# Reading the interface of a minibinder against RimI

The starting design is a 71-residue helical minibinder set against the ribosomal protein S18 acetylase RimI from Bacillaceae. All structures and binding effects described here are computed by a model, not measured.

Target sequence: MEIKRLGKEDGKDYWELRLEALQKNPEAFLTSYQAAVEKKDPIQTIQSRLEAANNYTYGAYLADQLVGIVTMLRNEHAKTAHKADILAMYVSSEARRHNVGFQLIRKAQEEAYTIGIEQLELSVVAGNLPAKKLYEKAGFSRYGVEPNAIKENGEYMDEELMICFIDSPNPA

Starting binder: SFAFYANPFGHRARVAVRYVMENHPDKVSAEMARQMEEILAEAKRTGEWREAMEKLRKLMKENGIDVEFLF

The binder's N-terminal loop runs along target L87, A88 and M89. Its first helix lies across the target strands carrying D85 and S123, while its third helix and C-terminal tail gather around a target loop containing L30. Each round mutates the incumbent, the best design so far, and is judged against it.

## The first helix and the N-terminus

Round 1 makes the mutation E22Q, and predicted binding is essentially unchanged. In the first helix, binder E22 hydrogen-bonds to the backbone of target E76 and rests against E76 and H77. Glutamine, similar in size but neutral, keeps the E76 interactions and lets go of H77, so the charge seems dispensable. The starting design remains the incumbent.

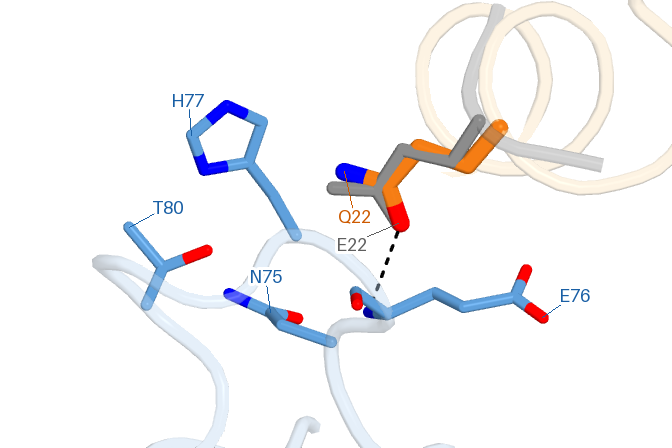
E22Q beside target N75, E76 and H77, with the old side chain in gray, the new one in orange and target residues in blue. The close-ups each come from a single predicted structure, whose polar contacts are dashed; the discussion ignores those that don't recur across predictions.

Round 2 tries H11Y, which is predicted to boost binding. Binder H11, in the first helix, hydrogen-bonds to target D85 and S123 and leans on L122 and S123. Tyrosine keeps the bond to D85, trades the one to S123 for one to the E121 backbone, and extends its packing to D85, L87 and L161. The longer aromatic side chain probably fills this site better while still offering a polar tip. H11Y is carried forward.

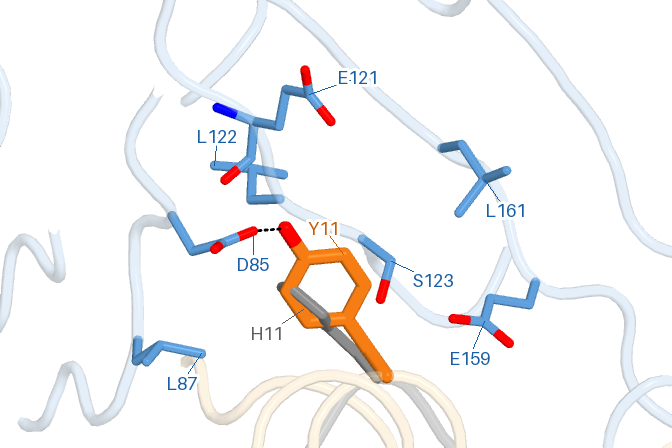
H11Y among target D85, L87, E121, L122, S123 and L161.

With F2I in round 3, the design scores level with the incumbent. Binder F2, near the start of the N-terminal loop, lies against target R96 in the incumbent's model, whereas isoleucine only grazes M89, Y90, V91 and A131. A backbone hydrogen bond between binder A3 and target V91 also disappears. These contacts appear to contribute little, and F2 stays.

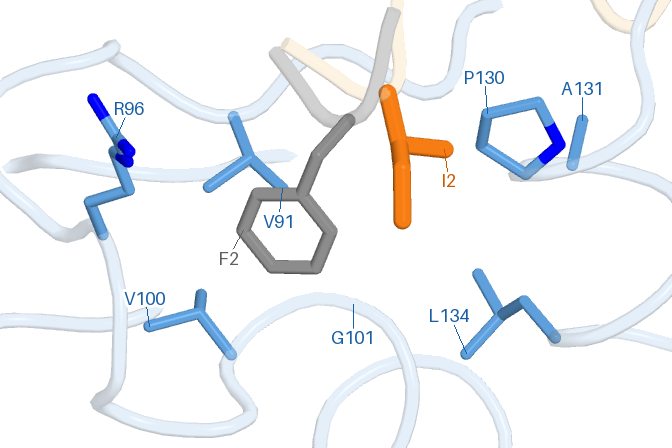
F2I near target V91, R96 and A131.

## Both ends of the first helix, the third helix and the tail

Round 4 combines E22Q/F69D for a predicted gain. Binder Q22 keeps the hydrogen bond to the target E76 backbone and adds one to N75. In the tail, binder F69 rests on target R49; its replacement forms a salt bridge with target K39 and a backbone hydrogen bond to R49. An acid suits these basic neighbours, and since E22Q alone was neutral, F69D is the likelier contributor. That earlier test had a different background, however, and F69D is not tested alone. Both mutations are kept.

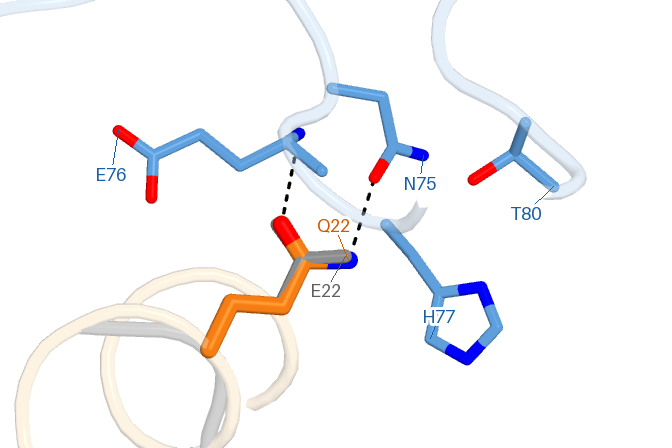
E22Q with target N75, E76, H77 and T80.

In round 5, R57S scores above the incumbent. Binder R57, in the third helix, touches target L30 and hydrogen-bonds to T31, while serine scarcely reaches L30. Elsewhere, binder N7 gains a hydrogen bond to the target A88 backbone, and some packing is lost. A smaller side chain may let the binder settle differently, but the local contacts do not explain the gain. R57S joins the incumbent.

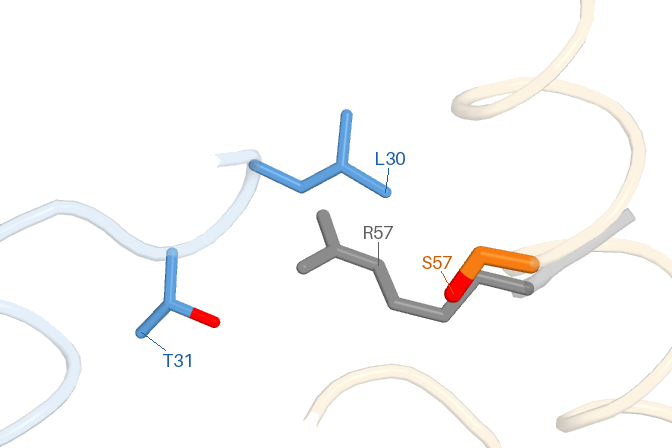
R57S next to target L30 and T31.

Round 6 introduces F9I/R50K, and predicted binding is sharply reduced. Binder position 9, in the first helix, contacts target L30 with either side chain. In the third helix, binder R50 hydrogen-bonds to the backbones of target E27 and F29, whereas lysine pairs with target E152 instead. Arginine's broad guanidinium group can bridge backbone carbonyls in a way lysine matches poorly. That is a plausible cause, though losing the aromatic ring may matter too. Neither mutation is kept.

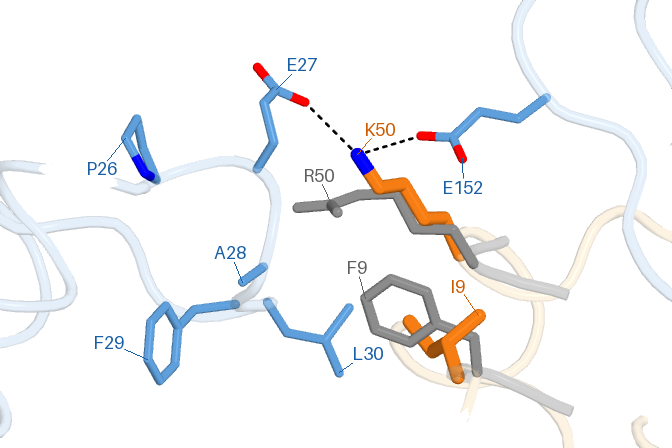
F9I/R50K with target E27, F29, L30 and E152.

## The N-terminal loop and the target's strands

N7R/Y11L, in round 7, brings a large predicted loss. In the incumbent, binder N7 hydrogen-bonds to the backbones of target I86 and A88 and sits against L87, which binder Y11 also touches. The variant cannot be placed reliably, so its contacts are unknown. On chemical grounds, arginine may be too long for the asparagine site, and leucine cannot make tyrosine's side-chain hydrogen bonds. The incumbent stands.

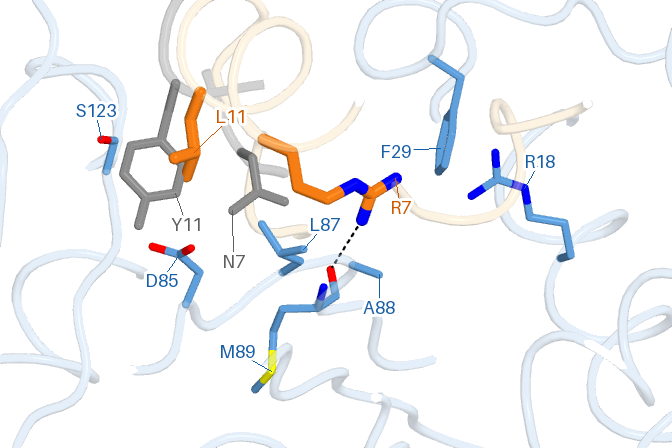
N7R/Y11L near target D85, L87, A88 and S123.

Round 8 pairs A3R/Y11L and scores far below the incumbent. Binder A3 only brushes the target, and arginine there reaches target P130. At binder position 11, leucine retains contact with target L122 but gives up the hydrogen bonds to D85 and E121 and the packing against D85, L87 and S123. Y11L is common to this round and the previous one, which points to the tyrosine's importance without isolating it. The pair is dropped.

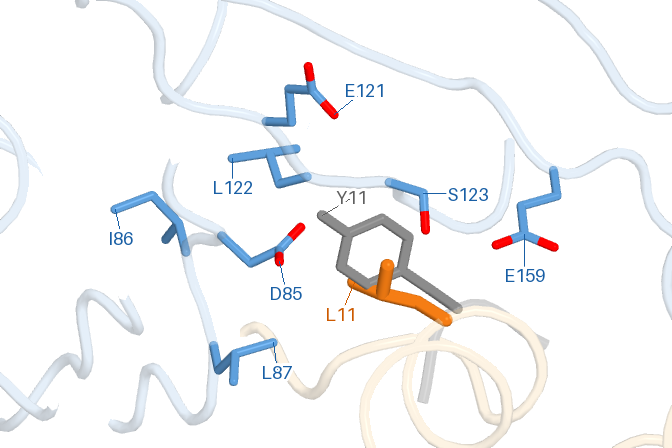
Y11L among target D85, L87, E121, L122 and S123.

Round 9 tests F2S, leaving predicted binding about the same. Binder F2 now lies against target N25, Y90, V91 and S92; serine keeps the Y90 contact and hydrogen-bonds to N25. Aromatic, branched and small polar side chains have all fared alike here, suggesting a loosely held end of the chain. F2 is retained.

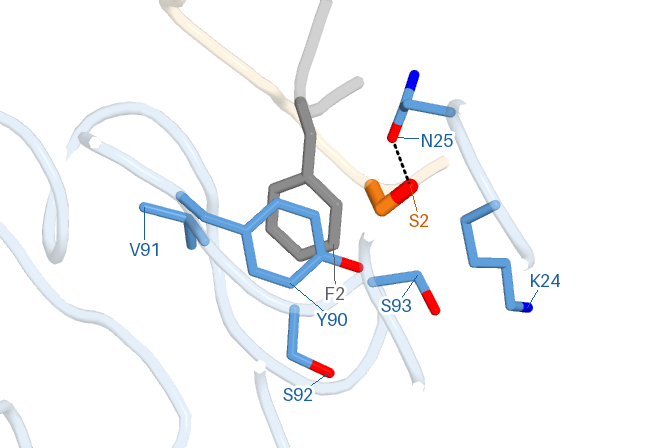
F2S near target N25, Y90, V91 and S92, with the old binder laid onto the new pose.

## The tail and the second helix

The mutation in round 10, E68W, is predicted to diminish binding. Binder E68, in the tail, hydrogen-bonds to target T31. Tryptophan loses that bond and makes only glancing contact with target R18. The bulky ring apparently finds no pocket to compensate for the lost polar interaction, and E68 stays.

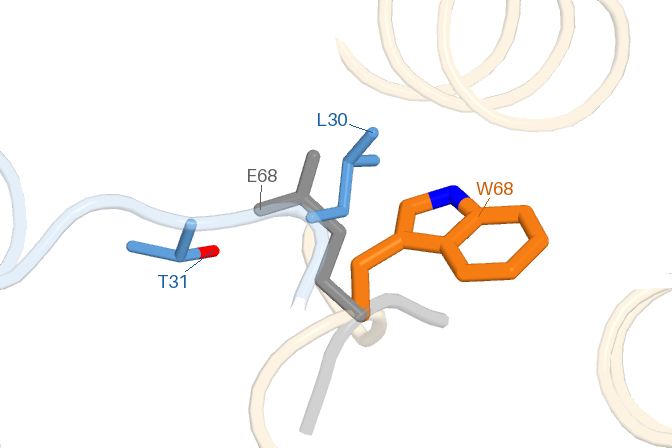
E68W beside target L30 and T31.

Round 11 makes A43G, and predicted binding is improved. Binder position 43 lies in the second helix, and neither alanine nor glycine touches the target consistently. Elsewhere, binder Y19 regains contact with target L73, while binder F2 leaves target V91 and S92. Glycine usually destabilizes a helix, and these shifts do not clearly explain the result; a small adjustment in the binder's own packing is one possibility. A43G is carried forward.

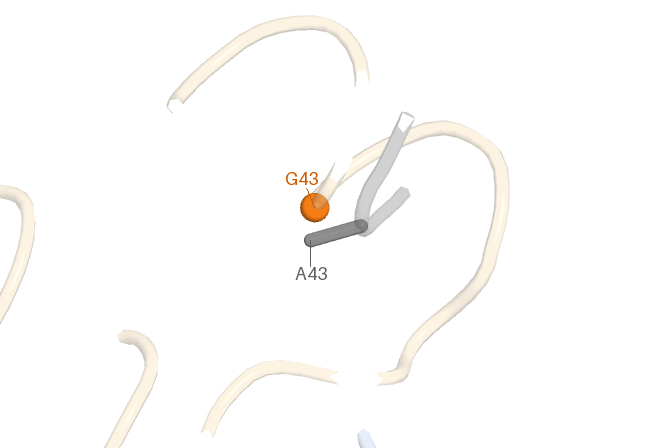
A43G, with no target residue close enough to be drawn.

## Along the N-terminal loop and first helix

In round 12, F4P has no appreciable effect on predicted binding. Binder F4 rests on target P130 and hydrogen-bonds through its backbone to N128. Proline loses the packing but preserves the bond, which suggests that the ring of F4 adds little. The incumbent is unchanged.

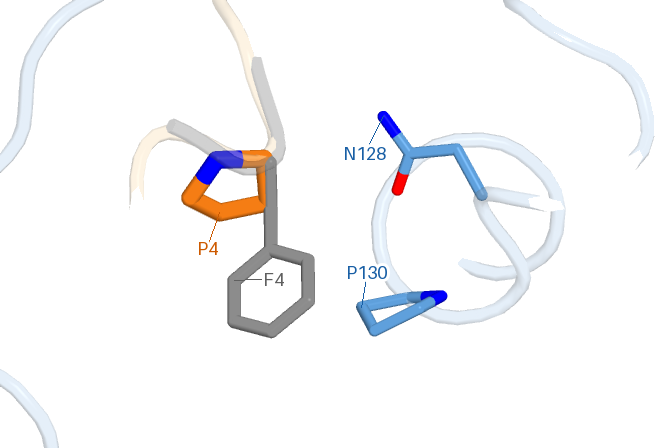
F4P next to target N128 and P130.

Round 13 tries R18M, with a predicted loss. Binder R18, in the first helix, lies against target N75 and forms a salt bridge with target D85. Methionine keeps the N75 contact but has no charge to offer D85. Although binder V15 now touches that aspartate, nonpolar contact is probably a poor substitute for the ion pair. The arginine stays.

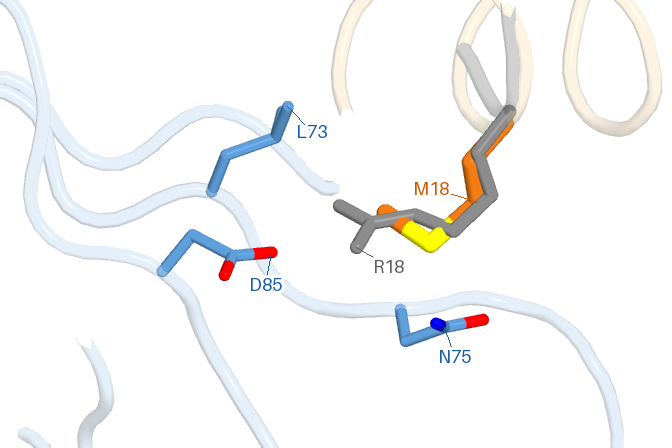
Binder R18M with target L73, N75 and D85.

N7W/Y11N, in round 14, is predicted to diminish binding greatly. Tryptophan at binder position 7 lies against target L87 and A88 but lacks asparagine's hydrogen bonds to the target backbone. Asparagine at binder position 11 reaches only target S123, leaving the rest of the tyrosine's partners behind. The effects cannot be separated, but moving bulk from one position to the other seems not to replace well-placed polar groups. Both mutations are discarded.

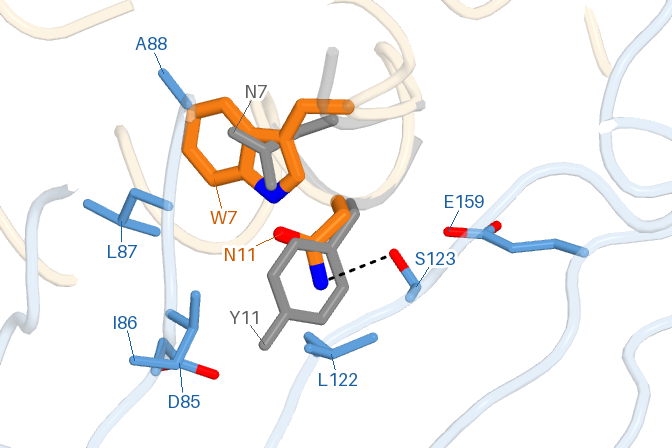
N7W/Y11N among target D85, I86, L87, A88 and S123.

Round 15 introduces Y5H/D66P, which scores below the incumbent. Binder Y5 sits against the nonpolar target residues M89, A131 and L134. Histidine shifts toward target L122, V124 and Y135, with hydrogen bonds to Y135 and the backbones of M89 and S123. Meanwhile, binder F4 loses its hold on target N128 and P130, and binder N7 its bond to A88. In the tail, binder D66 makes a backbone hydrogen bond to target R49, whereas proline has no lasting contact. Either mutation could be responsible, and new hydrogen bonds evidently do not guarantee a predicted gain. Neither is kept.

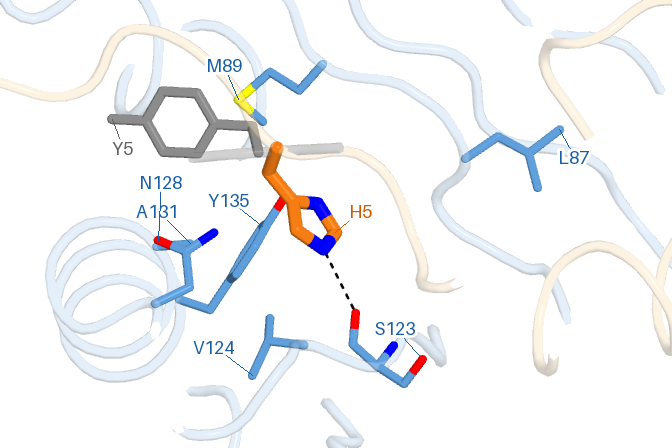
Y5H with target M89, S123, V124, A131 and Y135.

With P8H in round 16, predicted binding is strongly reduced. Binder P8, just before the first helix, nestles against target S123, V124, V125 and E159. Histidine touches V125, I150 and E159 and hydrogen-bonds to E159, but loses S123 and V124. Neighbouring binder N7 also loses its bond to target A88. Proline's compact, rigid ring probably both fits this surface and holds the loop in shape, and it is retained.

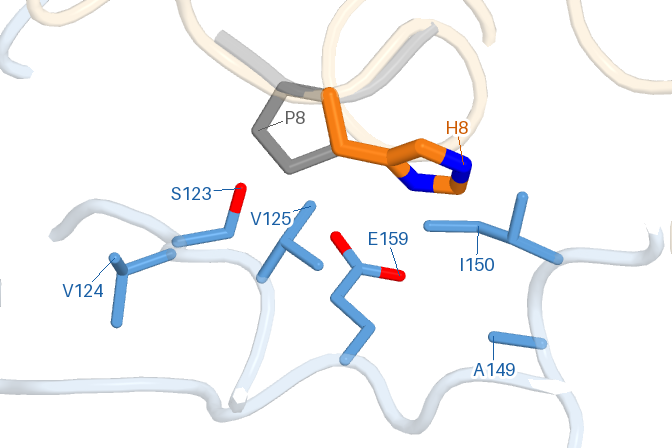
P8H among target S123, V124, V125, I150 and E159.

## The interface as a whole

The best design is the incumbent from round 11, carrying H11Y/E22Q/A43G/R57S/F69D. Its predicted binding is far better than that of the start, and its interface is modelled with confidence.

Final binder: SFAFYANPFGYRARVAVRYVMQNHPDKVSAEMARQMEEILAEGKRTGEWREAMEKLSKLMKENGIDVEDLF

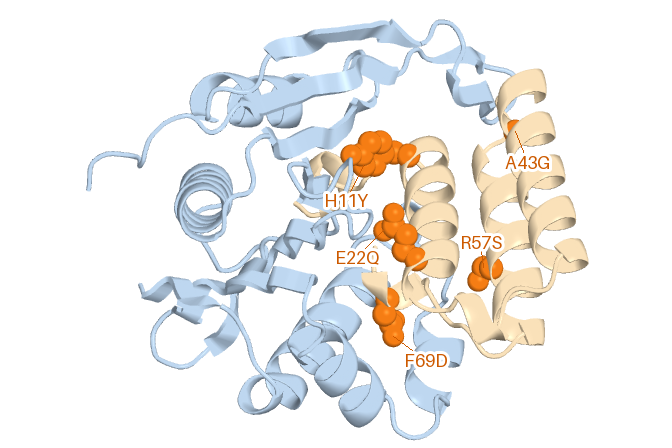
The whole final complex, with the target in pale blue, the binder in pale orange and the side chains that differ from the start as orange spheres.

Against the target's strands, the predictions favor a compact proline at binder position 8 and a tyrosine at 11, which combines broad packing with hydrogen bonds to target D85 and E121. They also favor a positive charge at binder position 18 to pair with target D85. Binder N7 and R50 appear suited to hydrogen bonding with the target backbone, and binder Y5 and F9 to covering nonpolar patches, although each was changed only alongside another mutation.

In the tail, the predictions favor acidic side chains: binder E68 meets target T31, and binder D69, introduced together with Q22, pairs with target R18, K39 and R49 in the final model. Small residues are preferred at binder positions 43 and 57, for reasons the contacts leave open, while positions 2 and 4 tolerate the substitutions tried. The changes to avoid are shortening Y11, putting bulky side chains at 7, 8 or 68, and giving up the polar contacts of the binder's arginines at 18 and 50.